Biochemist: The target is a CRISPR-associated endoribonuclease from Bacteroidota, with this sequence: MRFKVTFNINAGGKLLPFNYQYYISAWIYKVIGSADKDFADFLHNEGFRDGNKKFKLFNFSPLNFGKPRILKEKGLFEIYSTHLTLHLSFLLSDAAEVFIIGLFKYQEAYIGDSVNGLDLKVTQIERLPDIELSETMYYRTLSPVVLSYQYPGWTYASYLSPKDEKYTRLLYNHFMNKYLAVPNASPLPDSFPFRFKLTGTPRSKLATIKQGTPEQSKIRGYLFDFELTAPYEIHNLMLSCGAGEKNSVGFGWVEVYNHPDISAR

The starting nanobody, numbered sequentially along the chain, is: QVKLEESGGGLVQAGRSLRLSCAASEHMKEFLRIGWFRQAPGKERESVAVIKYIRGKISYADSVKGRFTISRDNAKKTLYLQMNSLKPEDTAVYYCAAKSFLSILKWSWGQGTQVTVSS

Predicted complex (target, then binder):
């Protein structure tokens, strides 16, 4: 299930930290927790598993706040818009419903740190229409896609570019691992085509995760346009949970093109 | 939906023990919560003992702590309630109940099993 959330800014500050996605993630868990604390704790601490891999099975877009002033040295956006929007998605319908129940109890949102942030109120939530899927679809990433690989014997992961010759195989493996973590997932066909093709030049993005903690680290994701050939279930998985890793902190949000001809304009 | 079936209820003298069983249609790993509830005549249904998915944390009602023990057998898809040092106040219909990850908002309930503790 996919949703569009509309916020108004309450009275107060208009400064937003660049790494605001972490605070959106925290707000989502708080909303879920207001309806069911044990489920929020499960998602935060455990998640759905395939072996050692954990998946939260939800994702969200960048916050849409129009054109800000960029305070680069302070790492802040200065927001002029009074209306902000966010897209978010849940694979499991009951998880989506828990979030909606949580919003009926708590419409306030603070997105920021102890010094800078936006004091927001949810004014609208809309269920977005289902996307018509075909075997081959065309996508654009709105937030960086993270795909990591740890070579045998290494103590750290490499972050793959979508230009890497291994990317299609590792992307396939990531989707299979995520799909196998879904409770009561329908079996995939015994054989199916799987193809990944870049339709534009990828851009690298360096992101900080767990900022301000001892576990703070930097990861690399990529923004790109692409064609994907896969079963309906895999397209739906990606559109509901995000592409690649770290979806629950806002990485891997993709959108559909209307037609292949858009890229030829 | 999850199907739950209780057994092991009956009439028992105060100070004695009973063991309740609950057969579940799903493996225990499919449950966010699973536990035992009871309803005495003219009273509201109350939680007795619940196992949470997170670290297998167990909570007991204050009235049963130290006397009742909840446990599970994952291989047999079975939940147990060992009830020791039974009191007349423990007389109730005992229900097995669960919330699955596919049905987070609703408890699934068994049919209930009667436990009667005579003085």
């Amino acid at each position: 299930m996919r949703f569009k959330v509309t916020f108004n800014i309450n009275a107060g500050g208009k400064l937003l930290p660049f790494n605001y996605q972490y605070y959106i993630s925290a707000w989502i868990y708080k909303v879920i927790g207001s309806a069911d604390k044990d489920f929020a704790d499960f998602l935060h601490n455990e998640g759905f598993r395939d072996g050692n891999k954990k998946f939260k099975l939800f994702n969200f877009s960048p916050l849409n706040f129009g054109k800000p002033r960029i305070l680069k040295e302070k790492g802040l956006f200065e927001i002029y818009s009074t209306h902000l929007t966010l897209h978010l998605s849940f694979l499991l319908s009951d998880a989506a419903e828990v979030f909606i129940i949580g919003l009926f109890k708590y419409q306030e949102a603070y997105i920021g740190d102890s010094v800078n942030g936006l004091d927001l109120k949810v004014t609208q939530i809309e269920r977005l229409p289902d996307i018509e899927l075909s075997e081959t679809m065309y996508y654009r990433t709105l937030s960086p896609v993270v795909l990591s690989y740890q070579y045998p014997g290494w103590t750290y992961a490499s972050y793959l570019s979508p230009k890497d010759e291994k990317y299609t195989r590792l992307l396939y493996n990531h989707f299979m691992n995520k799909y196998l973590a879904v409770p009561n997932a329908s079996p995939l066909p015994d054989s199916f085509p799987f193809r990944f093709k870049l339709t534009g030049t990828p851009r690298s993005k360096l992101a900080t995760i767990k900022q301000g903690t001892p576990e703070q680290s930097k990861i690399r994701g990529y923004l790109f346009d692409f064609e994907l050939t896969a079963p309906y279930e895999i397209h739906n998985l990606m559109l509901s949970c995000g592409a690649g890793e770290k979806n629950s902190v806002g990485f891997g949000w993709v959108e559909v093109y209307n037609h292949p001809d858009i890229s030829a304009r | 939906q999850v199907k739950l079936e209780e057994s092991g209820g009956g009439l028992v003298q105060a100070g004695r023990s009973l063991r309740l069983s609950c057969a579940a249609s799903e493996h225990m790993k499919e449950f966010l919560r699973i536990g035992w509830f009871r309803q005495a005549p003219g009273k509201e249904r109350e939680s007795v003992a619940v196992i949470k998915y997170i670290r297998g944390k167990i909570s007991y009602a204050d009235s049963v702590k130290g006397r009742f023990t909840i446990s599970r057998d994952n291989a047999k898809k079975t939940l147990y309630l060992q009830m020791n040092s039974l009191k007349p106040e423990d007389t109730a219909v005992y229900y097995c109940a669960a919330k699955s990850f596919l049905s987070i908002l609703k408890w699934s309930w068994g049919q209930g099993t009667q436990v009667t503790v005579s003085s």

Structural biologist: All structures and changes in binding here are computed predictions, unconfirmed by measurement.

Biochemist: The first variant is I54G/L102F. The binder's Ile54, in CDR2, touches target Asp41, Phe42 and Glu46, and its Leu102, in CDR3, touches target Pro183 and Asn184. Does the pair make association less stable?

Structural biologist: Yes, predicted association is less stable, so the starting design stays. No reliable pose emerges, and this variant alone cannot tell us which change is responsible.

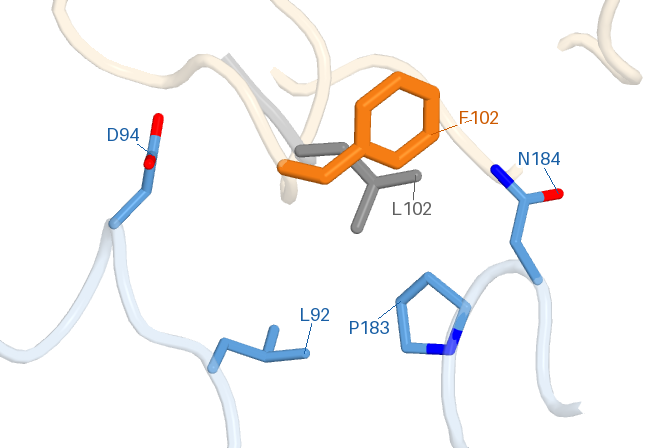
L102F is shown near target Pro183 and Asn184, with the old side chain gray, the new one orange and target residues blue. Here and below, any dashes link polar atoms that lie close in one sampled model; the text counts only contacts that most of the models share.

Biochemist: In CDR1, the binder's Arg33 forms salt bridges with target Asp36 and Asp38. Does binding rise after R33E?

Structural biologist: No, predicted binding falls sharply. The binder cannot be placed with confidence, but a carboxylate facing two aspartates would probably turn attraction into repulsion.

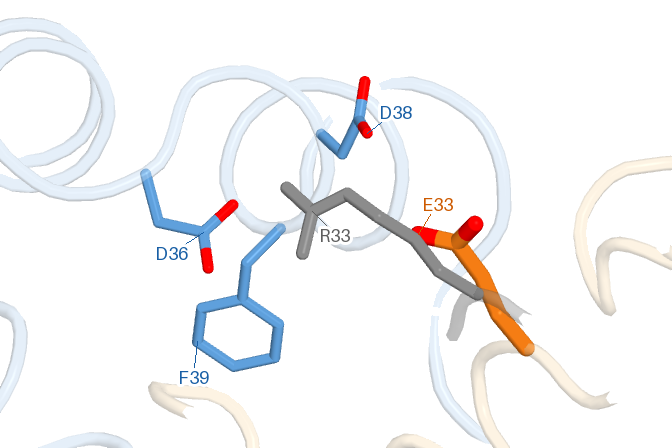
R33E is shown with target Asp36, Asp38 and Phe39.

Biochemist: In which direction does R33Y, replacing the same salt-bridging arginine, push binding?

Structural biologist: Steeply downward in the prediction, again without a dependable pose. Tyrosine is uncharged, so avoiding repulsion seems insufficient; this acidic patch probably wants a positive partner.

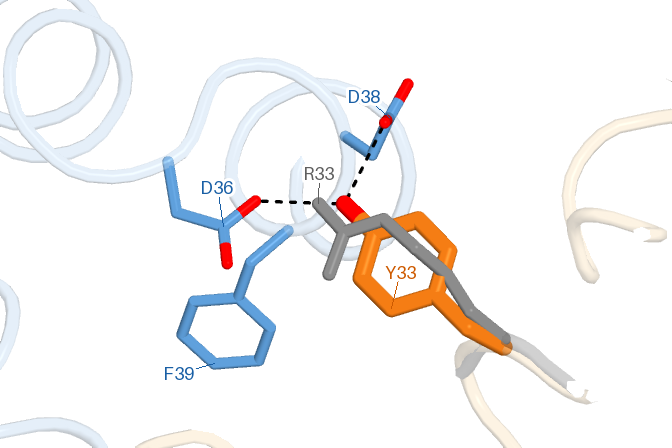
R33Y is shown beside target Asp36, Asp38 and Phe39.

Biochemist: In CDR3, Phe101 rests on target Phe42 and Phe48, while binder Leu105 meets target Glu97, Val98 and Ile101. Is F101L/L105V neutral for binding?

Structural biologist: No, it is predicted to be highly detrimental. The new contacts are uncertain. Both side chains shrink and may fall short of their hydrophobic partners, though their effects cannot be separated.

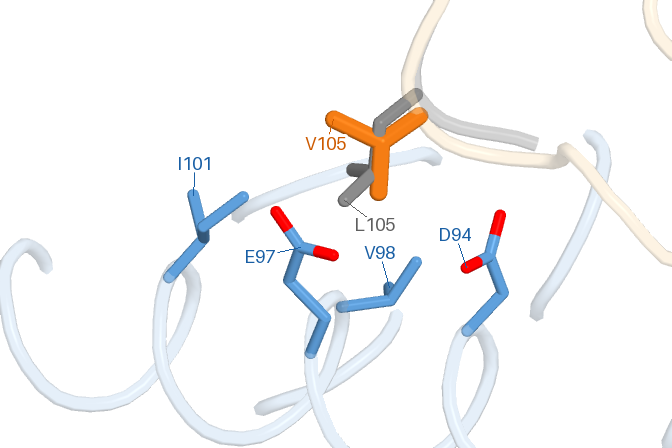
L105V is shown with target Glu97, Val98 and Ile101.

Biochemist: F101Y/L105F enlarges those two residues against the same surfaces. Is binding better, or not?

Structural biologist: It is predicted to be much worse, and no trustworthy pose results. Burying a hydroxyl could be costly, or the new ring could crowd the target helix.

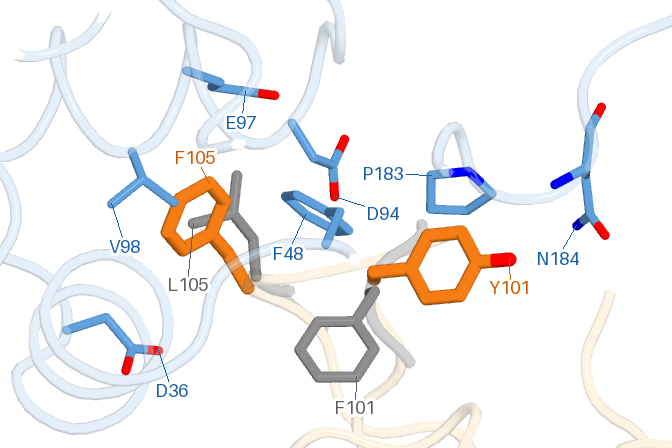
F101Y/L105F is laid onto the earlier design's pose, with target Phe48, Glu97, Val98 and Pro183.

Biochemist: Does I54G alone, removing the side chain that touches target Asp41, Phe42 and Glu46, reduce the binder's hold?

Structural biologist: No, the predicted hold becomes firmer, making this the best design so far. Gly54 has no lasting target contact, but binder Phe101 gains one with target Pro183. Glycine may let the loops settle differently. This also points to L102F as the liability in the first variant.

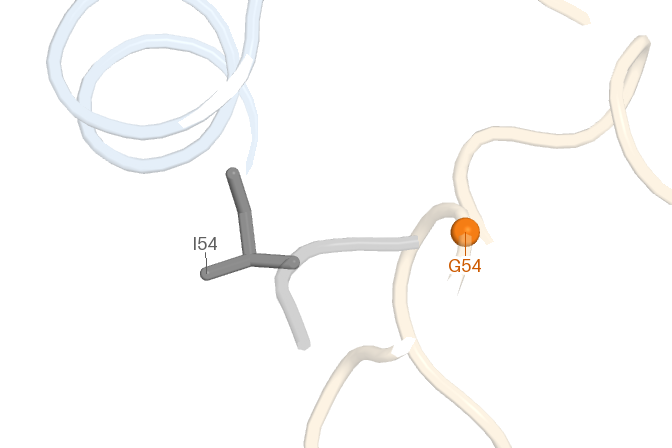
I54G is shown with the old binder laid onto the new pose and no target residue near enough to draw.

Biochemist: With Gly54 kept, binder Tyr53 lies against target Asp41, Phe42 and Glu46, and Arg33 still pairs with target Asp36 and Asp38. Does R33Y/Y53L destabilize association?

Structural biologist: Yes, modelled association is far less stable, with no clear pose. Losing the positive charge could be enough, given the earlier R33Y result, so we learn little about Leu53.

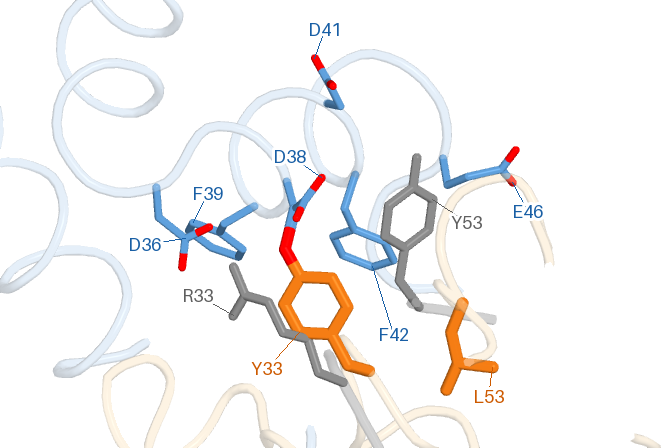
R33Y/Y53L is shown with target Asp36, Asp38, Asp41, Phe42 and Glu46.

Biochemist: Glu30, in CDR1, touches Pro183 in a target loop. Does binding rise after E30D?

Structural biologist: Yes, predicted binding rises, and Asp30 is carried forward. It keeps the charge on a shorter side chain and only grazes target Asn184. The contacts do not explain the gain.

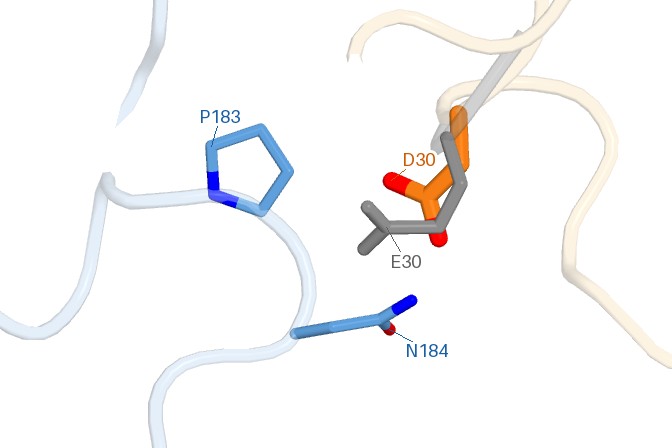
E30D is shown near target Pro183 and Asn184.

Biochemist: Arg55, in CDR2, makes no consistent contact with the target. Which way does R55S push binding?

Structural biologist: Far downward, by prediction, so Arg55 stays. Serine makes no consistent contact either, but binder Tyr53 loses touch with target Asp41. The effect may be indirect, through how the loop positions that tyrosine.

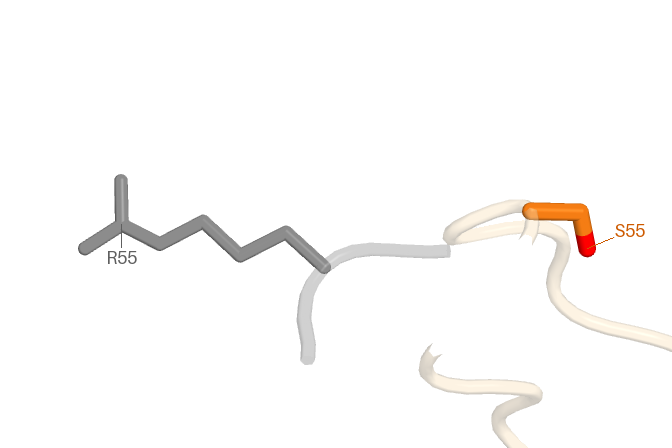
R55S is shown with the old binder laid onto the new pose and no target residue in drawing range.

Biochemist: Binder Leu102 sits against target Pro183 and Asn184. Is L102F by itself neutral?

Structural biologist: No, it is strongly detrimental to computed binding. Phe102 keeps only target Asn184, and binder Leu105 loses a backbone hydrogen bond to target Asp94. The larger ring probably fits this loop poorly and shifts CDR3.

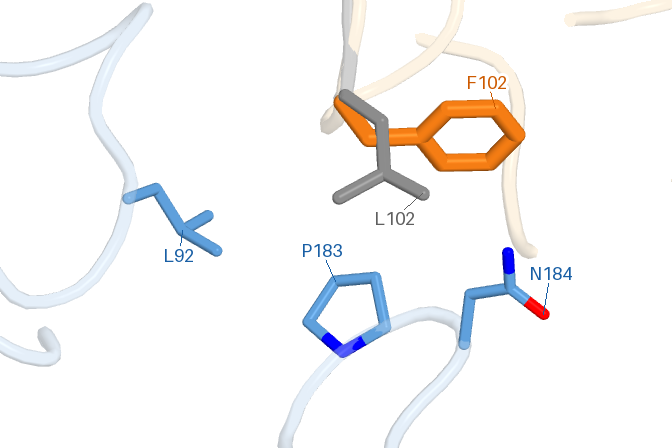
L102F is shown with target Leu92, Pro183 and Asn184.

Biochemist: Binder Tyr53 touches target Asp41, Phe42 and Glu46. In CDR3, Ile104 contacts target Phe39, Asp94 and Val98, with a backbone hydrogen bond to Asp94. Is binding better after Y53T/I104L?

Structural biologist: Not better; predicted binding is about unchanged, and neither change is kept. Leu104 preserves the isoleucine's contacts, while Thr53 has no stable ones. Binder Leu105 loses its hydrogen bond to target Asp94 and its contacts with Val98 and Ile101. Those interactions may be dispensable, or something unseen may offset their loss.

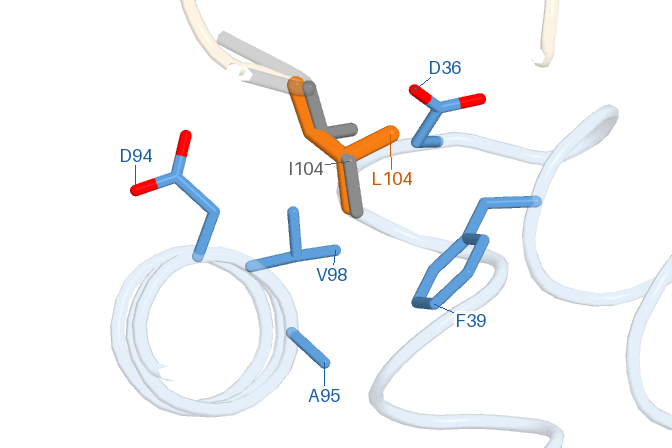
I104L is shown with target Phe39, Asp94 and Val98.

Biochemist: Y53N/L102A replaces the tyrosine lying against target Asp41, Phe42 and Glu46, and the leucine beside target Pro183 and Asn184. Does it reduce how well the binder holds on?

Structural biologist: Yes, the predicted hold is greatly reduced, and the pose is uncertain. Alanine may be too small to reach the target loop. Losing Tyr53 is tolerated in the previous variant, which casts suspicion on L102A, but asparagine could carry its own penalty.

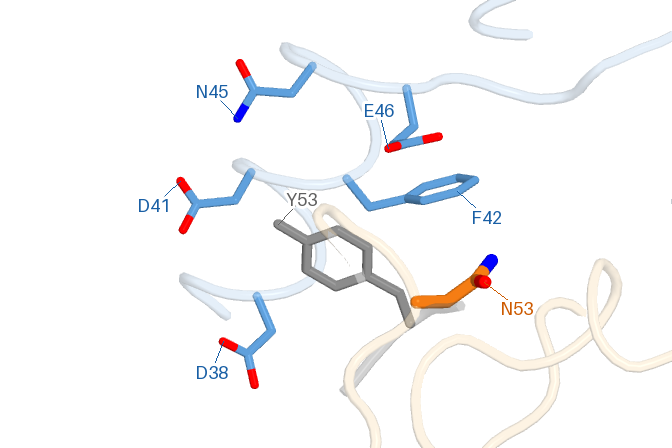
Y53N is shown with target Asp41, Phe42, Asn45 and Glu46.

Biochemist: Lys52, in CDR2, forms a salt bridge with target Asp38, and binder Phe101 now sits among target Phe39, Phe42 and Phe48. Does K52F/F101V make association less stable?

Structural biologist: Yes, far less stable by prediction, with no convincing placement of the binder. Phenylalanine cannot make the salt bridge, and valine probably cannot fill the space among three aromatic rings. Either loss, or both, could account for it.

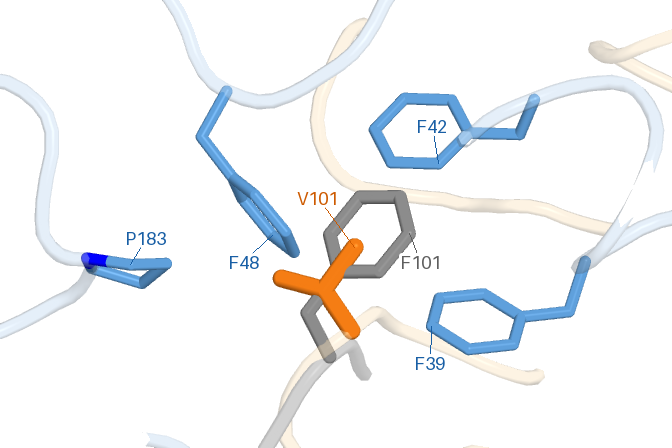
F101V is shown with target Phe39, Phe42, Phe48 and Pro183.

Biochemist: R33K/I104L alters the arginine bridging target Asp36 and Asp38, and the isoleucine against target Phe39, Asp94 and Val98. Does binding rise?

Structural biologist: Yes, modelled binding rises, and both changes join the best design so far. Lys33 bridges only to target Asp38, and Leu104 retains the isoleucine's contacts. Binder Asp30 now meets target Pro183, and binder Leu32 meets target Phe42, while binder Leu105 loses the same contacts as with Y53T/I104L. Unlike glutamate or tyrosine, lysine preserves the positive charge, which probably explains why it is tolerated. Neither change can take sole credit.

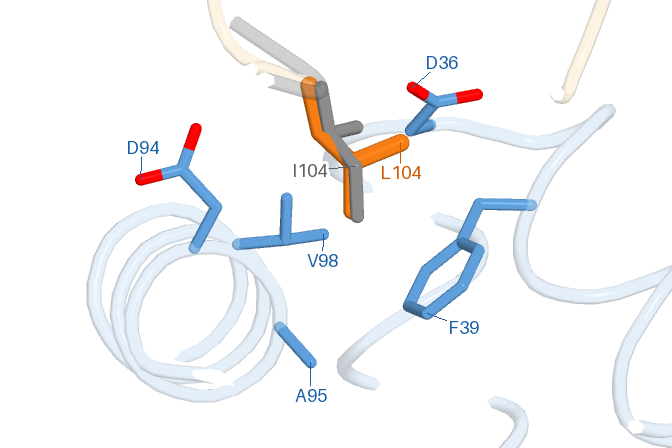
I104L is shown with target Asp36, Phe39, Asp94, Ala95 and Val98.

Biochemist: Binder Tyr53 still touches target Asp41, Phe42 and Glu46, and binder Arg55 now just brushes that glutamate. In which direction does Y53T/R55S push binding?

Structural biologist: Upward in the prediction, so both changes are kept. Thr53 has no persistent target contact, and Ser55 only grazes target Glu46, so the contacts offer no explanation. R55S alone is very costly in the earlier design; perhaps the arginine matters only while the loop carries Tyr53, although positions 33 and 104 also differ now.

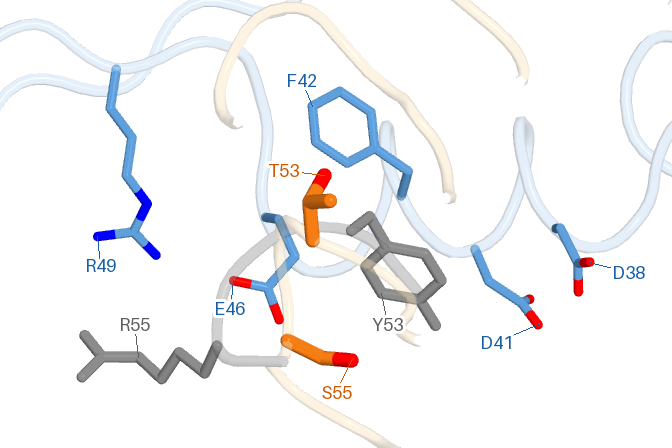
Y53T/R55S is shown with target Asp38, Asp41, Phe42, Glu46 and Arg49.

Biochemist: Which design is best overall?

Structural biologist: That last variant, which carries E30D/R33K/Y53T/I54G/R55S/I104L. It is predicted to bind far better than the starting design, and its interface is modelled with confidence. Its sequence is: QVKLEESGGGLVQAGRSLRLSCAASEHMKDFLKIGWFRQAPGKERESVAVIKTGSGKISYADSVKGRFTISRDNAKKTLYLQMNSLKPEDTAVYYCAAKSFLSLLKWSWGQGTQVTVSS

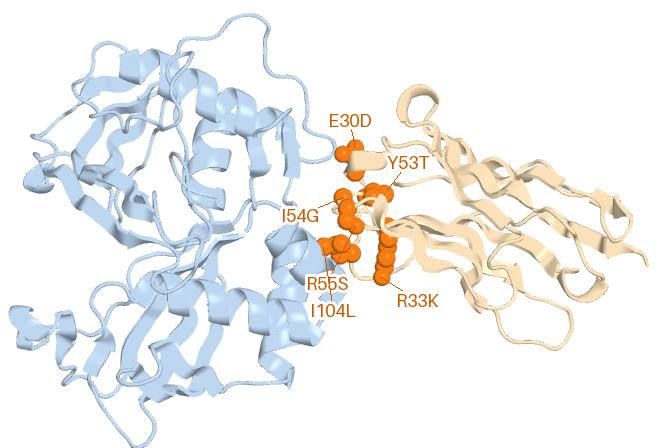
The final complex is shown with the target pale blue, the binder pale orange and the side chains that differ from the start as orange spheres.

Biochemist: What does this target want from a binder?

Structural biologist: The predictions favor positive charge beside a closely fitted hydrophobic patch. Binder Lys33 and Lys52 both pair with target Asp38, and every variant that removes either charge fares far worse, though only position 33 is tested alone. Binder Phe101 sits among target Phe39, Phe42, Phe48 and Pro183, with binder Leu32 also covering the first two rings. Position 102 favors leucine next to target Asn184. Position 104 takes leucine or isoleucine against target Phe39 and Val98, with a backbone hydrogen bond to target Asp94, and binder Leu105 rests on target Glu97.

Around that core, the predictions favor shorter side chains on the binder: Asp30, Gly54, and Thr53 together with Ser55. They argue against an acidic or aromatic residue at position 33, phenylalanine at 102, and Ser55 while Tyr53 remains. Replacing binder Phe101 or Leu105, or shrinking Leu102, also looks risky, although that evidence comes only from paired changes.